# Side-chain swaps in a minibinder for a Crp/Fnr family regulator

Target, a Crp/Fnr family transcriptional regulator from Kibdelosporangium (possibly one domain of it): MRVAEIGTWVAVLRSGRVRVIGFDGGRIIATRGEGDILGEQALIDGKLRSATVQTDSPVRVLAVGVKEFDHVLGRHPRVMRVLCAVMSERLRQSDRALGSQGGDALTKVVRLLVSRAEDHGVRVEQGVSVNIGAQVNVARFLGVSRESVVRTLKALRDDGIISTRRGLVTIRDLDALRRRVE

Starting binder, 63 residues: SEEERKYLLSVANKLEKEAKEKGKSENEIEFIQEIKKILSSDEEDVSLGIIAVLLEYAKSIVN

In silico complex, binder last:
């Protein structure tokens, strides 16, 4: 059923899906499903509990009181620290999922780059150069968010697999690029 | 109870093994390991309900 609460519990969904309804008029601001956590922000900032949680289906949850949860974290600060690190990583994954209308922007970008390199790549001193054009158009073509394209290209650049210049990508290690998807 | 503690520890051990096999990040594996440390201690004031919540979250990470 639906629950509007001020940070009295933290829960994990064992099954089913819920909608998080924004305070400002009932807009759906998130959906949560199996394995997702609810109420964790109340542990961190003590606020932001004005959202309503509505069930989309029958749900099963494991829930605990915020005070008990806070007690465990206070006695085991390494748990809090690694939990924050995991949540930060999952936030980055959620950004990829939010921007990926297919959930696989890395695979799509890598396949595009490999395909363009094989079909129209120009051998240069640093590798194989391909023209991909504006990143917003790449995102539109691949059916993913612009932010996902940006993050994916940055990750490949940080690993030394590519270098980028406005509209041009130089693939420094085509084999490493292919390995990113298998 | 001791039965619950042993059950949760067996769950944590399985999740750690799966996380390592699937190549999850160091942070994800460390999260499970910290939970195991709590379960292996003789600290009786730990709420096993909270540990169960943490492990259910860990299960979603591993899957």
């Amino acid at each position: 059923m639906r629950v509007a609460e001020i940070g009295t519990w933290v829960a994990v969904l064992r099954s089913g899906r819920v909608r998080v309804i924004g305070f400002d008029g009932g807009r759906i601001i998130a959906t949560r499903g199996e394995g997702d956590i609810l109420g964790e922000q109340a542990l961190i900032d003590g606020k932001l509990r004005s959202a309503t949680v509505q069930t989309d289906s029958p749900v099963r949850v494991l829930a605990v009181g915020v005070k008990e949860f806070d007690h465990v974290l206070g006695r085991h600060p390494r748990v809090m620290r690694v939990l924050c690190a995991v949540m930060s990583e999952r936030l980055r994954q959620s950004d990829r999922a939010l921007g990926s209308q297919g959930g696989d922007a890395l695979t799509k970008v890598v396949r595009l780059l490999v395909s363009r390199a094989e079909d129209h790549g120009v051998r240069v001193e640093q590798g194989v150069s391909v023209n991909i054009g504006a990143q917003v158009n790449v995102a539109r073509f691949l059916g993913v968010s612009r932010e996902s394209v940006v993050r994916t290209l940055k990750a490949l650049r940080d690993d030394g697999i590519i270098s980028t210049r406005r509209g041009l990508v130089t693939i420094r290690d085509l084999d490493a690029l292919r390995r990113r998807v298998e | 109870s001791e039965e619950e503690r042993k059950y949760l520890l067996s769950v944590a051990n399985k999740l750690e093994k799966e996380a390592k096999e699937k190549g999850k990040s160091e942070n994800e594996i460390e999260f499970i390991q910290e939970i195991k440390k709590i379960l292996s201690s003789d600290e009786e004031d730990v709420s096993l309900g909270i540990i169960a919540v943490l492990l259910e979250y860990a299960k979603s990470i591993v899957n």

The target site combines a helical stretch from Glu68 to Gln93 with strand residues including Val12, Arg14, Ile37 and Leu62 to Val64. Hydrophobic side chains lie among charged ones, several of them arginines.

Every structure here is a model, and every effect on binding is predicted from those models, not measured. Each trial is compared with the baseline, the best design so far. The first baseline is the starting binder, which has no reliable placement on the target.

## Trial 1: I50R

What happens when arginine replaces Ile50 in the binder's third helix?

Result: Computed binding goes down, and the swap is dropped. A hydrophobic side chain becomes long and positively charged, but neither version docks convincingly, so contacts cannot explain the decline.

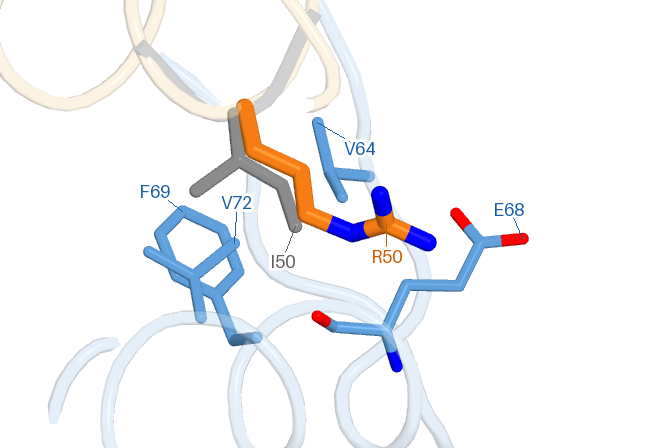
I50R near target Val64, Glu68, Phe69 and Val72, with the old side chain gray, the new one orange and target residues blue. In every panel, a dashed line is a polar contact in that particular model; some don't hold up in repeat predictions, and the text doesn't count them.

## Trial 2: Y57W

How does the third helix take tryptophan in place of Tyr57?

Result: Computed binding stays about level. The larger aromatic side chain leaves the binder's position just as uncertain, and tyrosine stays.

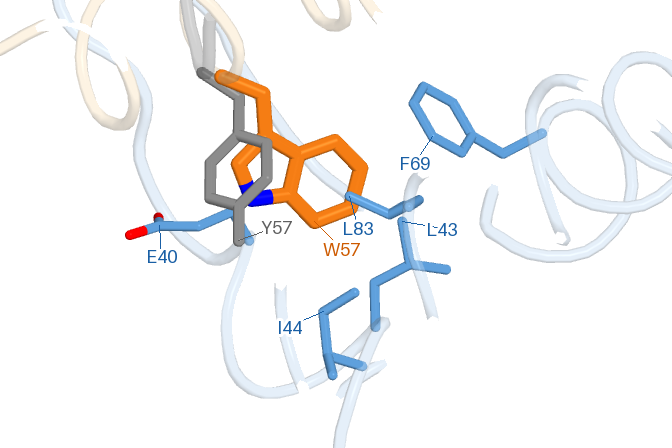
Y57W, with the designs superimposed, near target Leu43, Ile44, Phe69 and Leu83.

## Trial 3: E43R

What does reversing the charge of binder loop residue Glu43 do?

Result: There is little change in computed binding. Neither charge gives a trustworthy docked model, so the starting binder remains the baseline.

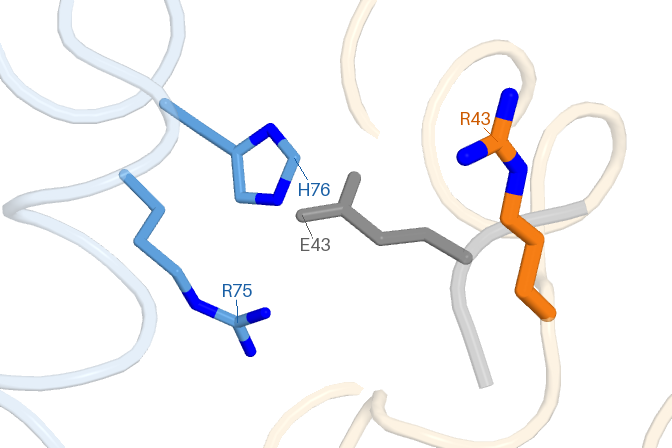
E43R beside target Arg75 and His76.

## Trial 4: F31L and I61T

What if Phe31 in the second helix becomes leucine, and Ile61 in the third becomes threonine?

Result: Computed binding goes up, and both swaps enter the baseline. The binder now has a well-defined placement. Its Leu31 nestles against target Val82, Leu83 and Val86, while its Thr61 only grazes target Arg90. Leucine may fit that hydrophobic surface better than a rigid ring, though the paired swaps prevent assigning credit.

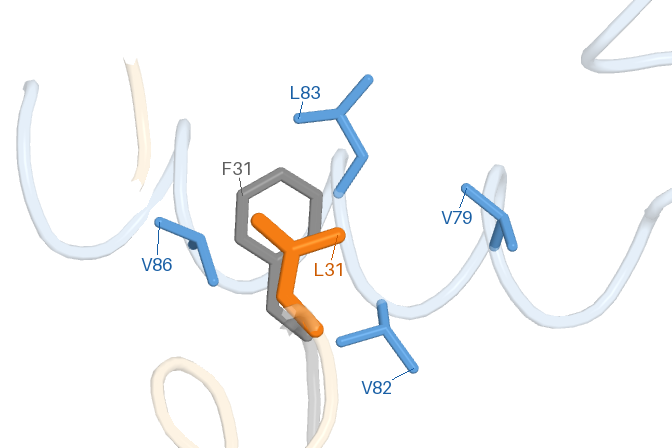
F31L among target Val79, Val82, Leu83 and Val86.

## Trial 5: E34W and Y57E

How does the binder fare with tryptophan at 34 in the second helix and glutamate at 57 in the third?

Result: Computed binding goes down sharply, and neither swap is kept. In the baseline, binder Glu34 forms a salt bridge with target Arg78, and binder Tyr57 lies against target Ile37, Leu83, Met87 and Arg90. The variant no longer docks reliably. Losing the charge pair could be responsible, as could putting an acid on a largely hydrophobic patch.

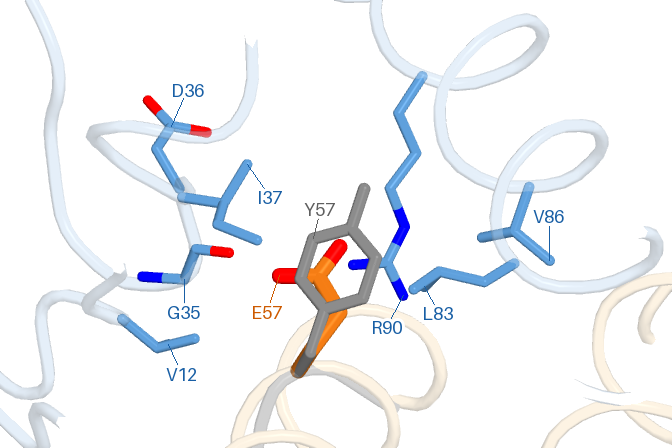
Y57E, with the designs superimposed, near target Val12, Ile37, Leu83, Val86 and Arg90.

## Trial 6: N27V and A58V

What comes of valines at second-helix position 27 and third-helix position 58?

Result: Down goes computed binding, and the pair is discarded. Binder Asn27 rests on target Ala85 and Glu89 and hydrogen-bonds to the latter, which valine's side chain cannot do. Binder Ala58 merely brushes target Arg90, and a branched replacement may suit its helix less well. With both swaps, the placement becomes uncertain.

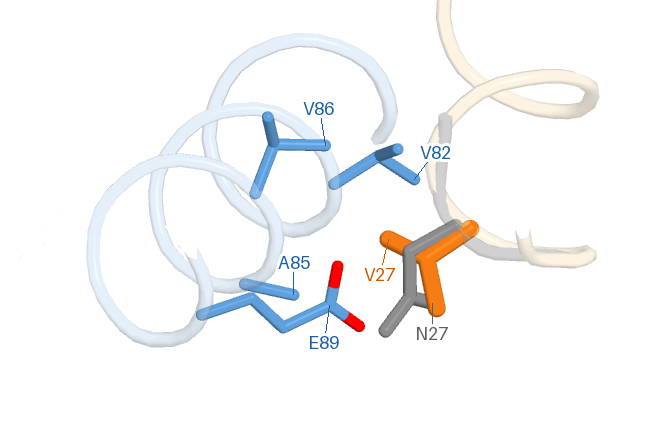
N27V, with the designs superimposed, near target Val82, Ala85, Val86 and Glu89.

## Trial 7: I50A

What is the effect of trimming binder Ile50 to alanine?

Result: Computed binding goes up, and Ala50 is carried forward. Isoleucine touches target Val64, Glu68, Phe69 and Val72. Alanine keeps only Phe69 and Val72, but binder Val53 gains contact with target Ala63. A small side chain probably lets the third helix settle more snugly, which would also fit the earlier decline with arginine.

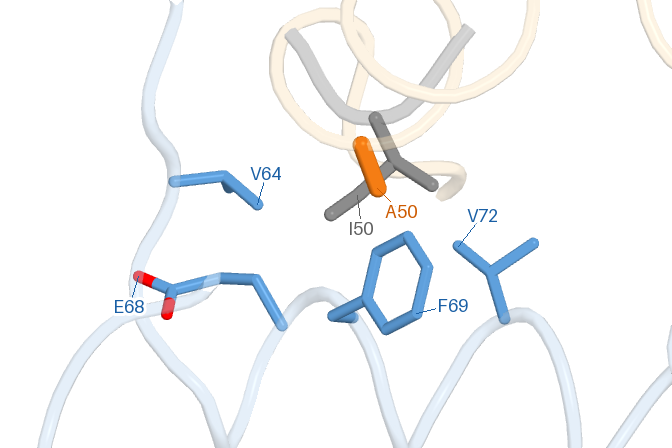
I50A facing target Val64, Glu68, Phe69 and Val72.

## Trial 8: E34Q and A58K

What happens with glutamine for binder Glu34 and lysine for binder Ala58?

Result: The pair sends computed binding far down and is rejected. The model loses its clear placement. Glutamine has roughly glutamate's shape but lacks the charge for a salt bridge with target Arg78, while lysine brings positive charge to a position near target Arg90. Either could be costly.

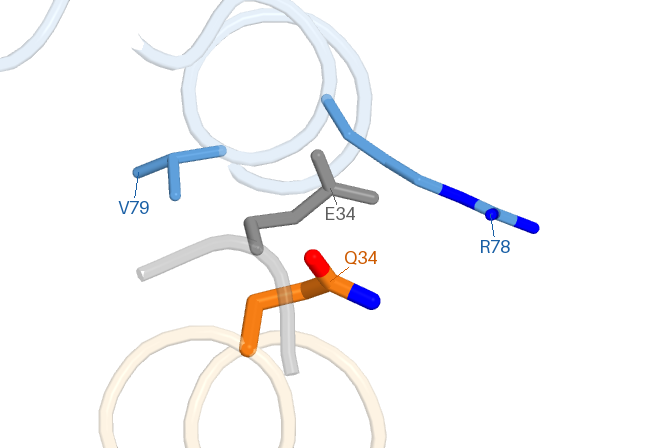
E34Q beside target Arg78 and Val79.

## Trial 9: E30I

How does isoleucine compare with Glu30 in the binder's second helix?

Result: Computed binding is essentially unchanged, so glutamate stays. Both side chains lie against target Val82, but only glutamate pairs with target Arg78. That salt bridge appears dispensable, perhaps because binder Glu34 engages the same arginine or because hydrophobic contact compensates.

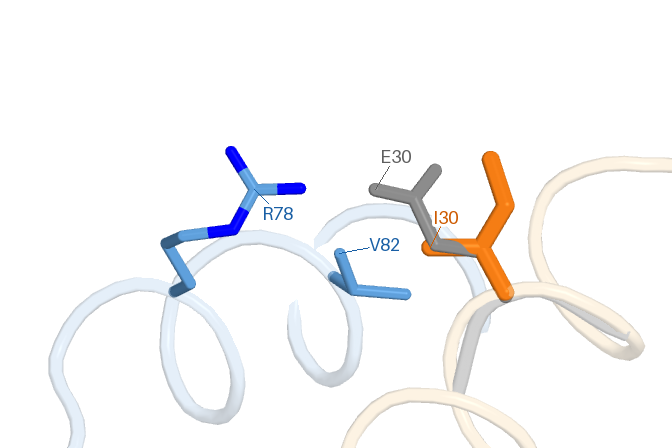
E30I beside target Arg78 and Val82.

## Trial 10: E34V and E56N

What follows when binder Glu34 becomes valine and Glu56, in the third helix, becomes asparagine?

Result: Computed binding goes down, leaving the baseline as it is. Binder Val34 touches target Val79 instead of pairing with Arg78. Binder Asn56 trades a salt bridge to target Arg14 for a hydrogen bond and loses contact with Leu62. Binder Tyr57 also slips off target Val12. The lost charge pairs are plausible causes, though their shares are unknown.

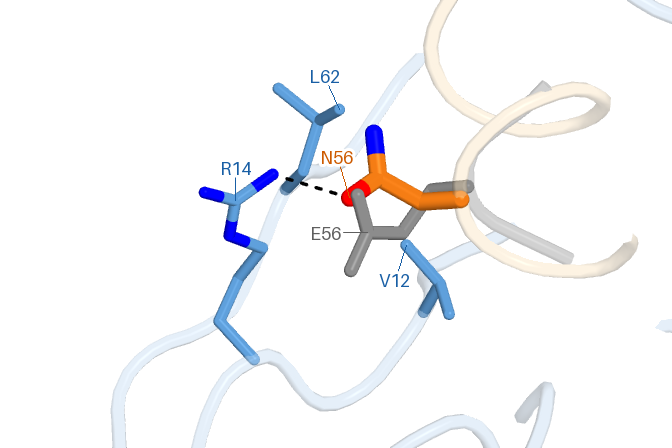
E56N near target Val12, Arg14 and Leu62.

## Trial 11: E28R

What does a charge reversal at Glu28, in the binder's second helix, bring?

Result: Computed binding goes up, and Arg28 joins the baseline. Glutamate touches target Val86 and forms a salt bridge with Arg90, but sits close to the like-charged Glu89. Arginine removes that repulsion, only to lie near positive Arg90, and binder Asn27 loses its hold on target Glu89. These contacts do not readily explain the gain.

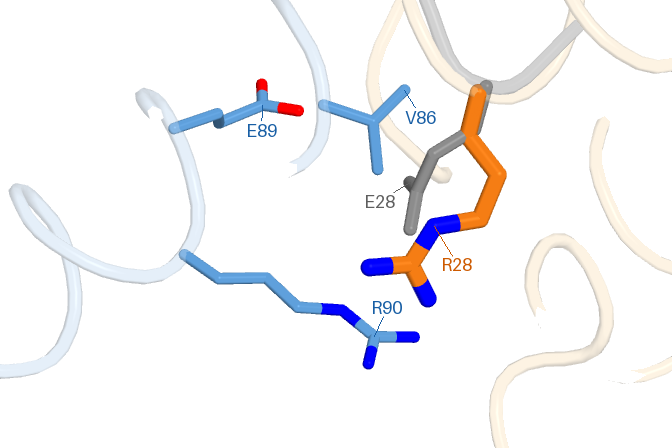
E28R near target Val86, Glu89 and Arg90.

## Trial 12: I38V

What if Ile38 in the binder's second helix is shortened to valine?

Result: Computed binding holds roughly steady, and isoleucine is retained. Both residues rest against target His76, suggesting that the extra carbon matters little. Binder Arg28 also ceases to sit near target Arg90, with no evident net benefit.

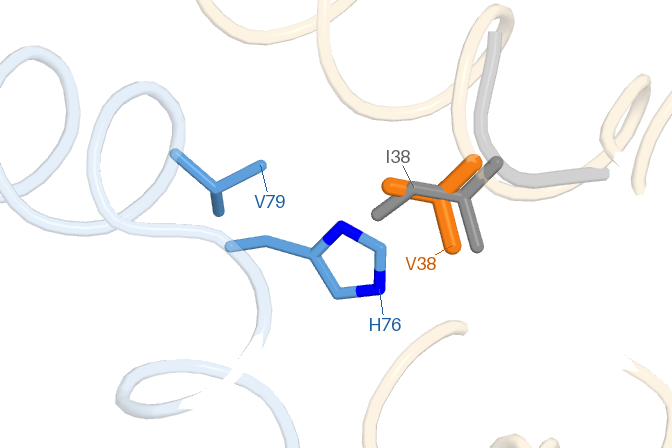
I38V beside target His76 and Val79.

## Trial 13: E56D

How does aspartate perform in place of binder Glu56?

Result: With this swap computed binding goes down, so Glu56 remains. Aspartate keeps the salt bridge to target Arg14 and contact with Val12 and Leu62, but no longer packs along Arg14. Elsewhere, binder Asn27 recovers its hydrogen bond to target Glu89, and binder Ser47 meets target Glu68. Charge alone seems insufficient: glutamate's reach probably matters, and the asparagine tried earlier is also short.

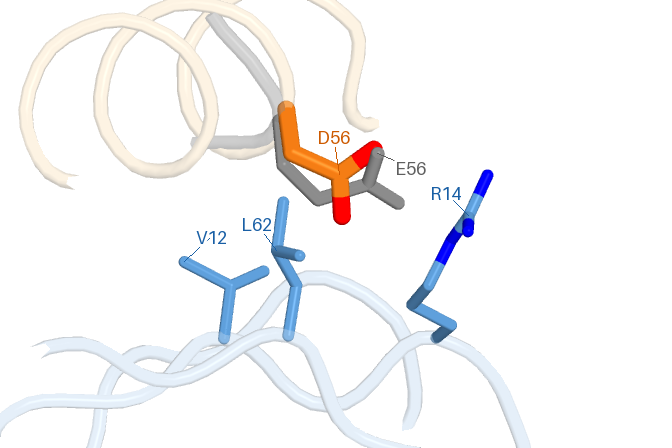
E56D near target Val12, Arg14 and Leu62.

## Trial 14: E4R, E44P and N63Q

What results from arginine at 4 in the binder's first helix, proline at 44 in a loop, and glutamine at its C-terminus?

Result: Computed binding goes up, and all three swaps are kept. None of these positions contacts the target consistently, before or after. Binder Asn27 regains its hydrogen bond to target Glu89, but that also happens with E56D, so it is an incomplete explanation. A stiffer loop or altered overall charge might help indirectly, and no single swap can be credited.

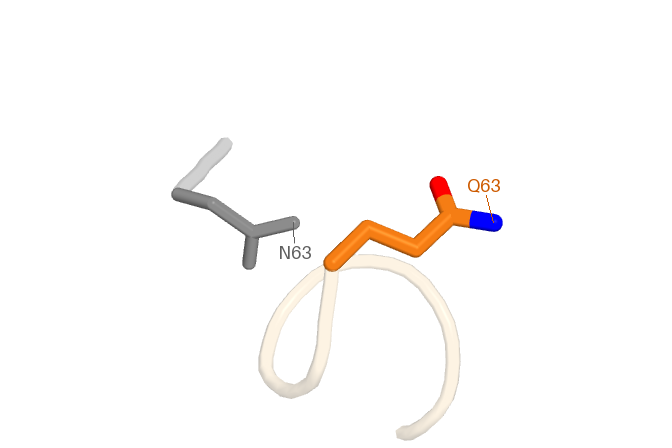
N63Q, with the designs superimposed and no target residue close enough to draw.

## Trial 15: E30Y and S60Y

What do tyrosines do at binder position 30 and third-helix position 60?

Result: Computed binding goes down, and both are set aside. Binder Tyr30 still touches target Val82 but forms no salt bridge with Arg78. Binder Ser60 hydrogen-bonds to target Arg90 and the Gly35 backbone, whereas Tyr60 loses both bonds and leans on target Val12, Glu34 and Gly35. Binder Arg28 also loses a salt bridge to target Glu89 and a hydrogen bond to Gln93. Since E30I is tolerated, S60Y is the likelier cause, though it is not tested alone.

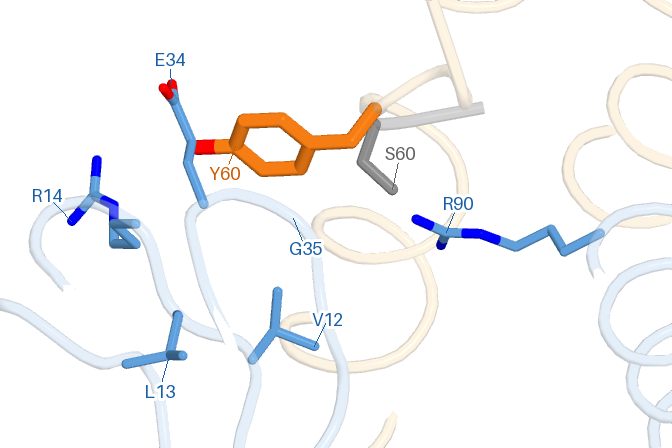
S60Y near target Val12, Arg14, Glu34, Gly35 and Arg90.

## The final design

The best design comes from trial 14 and carries E4R, E28R, F31L, E44P, I50A, I61T and N63Q. Its computed binding is far above the starting binder's, and its interface is modelled with confidence.

Final binder: SEERRKYLLSVANKLEKEAKEKGKSENRIELIQEIKKILSSDEPDVSLGAIAVLLEYAKSTVQ

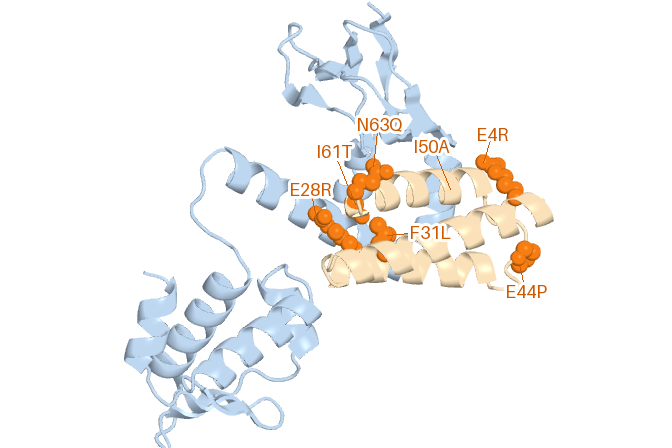
The final complex, with the target pale blue, the binder pale orange and the side chains that differ from the start as orange spheres.

## What this target wants from a binder

The predictions favor a hydrophobic center supplied by the binder's second and third helices. Binder Leu31 meets target Leu83 and Val86, Val53 and Leu54 meet target Phe69, and Tyr57 spans the patch around target Ile37 and Met87. Position 50, facing target Phe69 and Val72, does best with a small side chain.

Around that center, the models favor matched polar partners. Binder Glu56 reaches target Arg14, Glu34 pairs with target Arg78, and little Ser60 bonds to target Gly35 and Arg90. Binder Asn27 and Arg28 both engage target Glu89 in the final model. The support for Asn27, Leu31, Glu34, Tyr57 and Ser60 comes from combined swaps and is less certain. Binder positions 30 and 38 tolerate isoleucine and valine, respectively.

The predictions argue against bulk at binder position 50 and a shorter side chain at 56. More tentatively, they discourage removing the acid at 34, adding one at 57, or enlarging the residues at 58 and 60.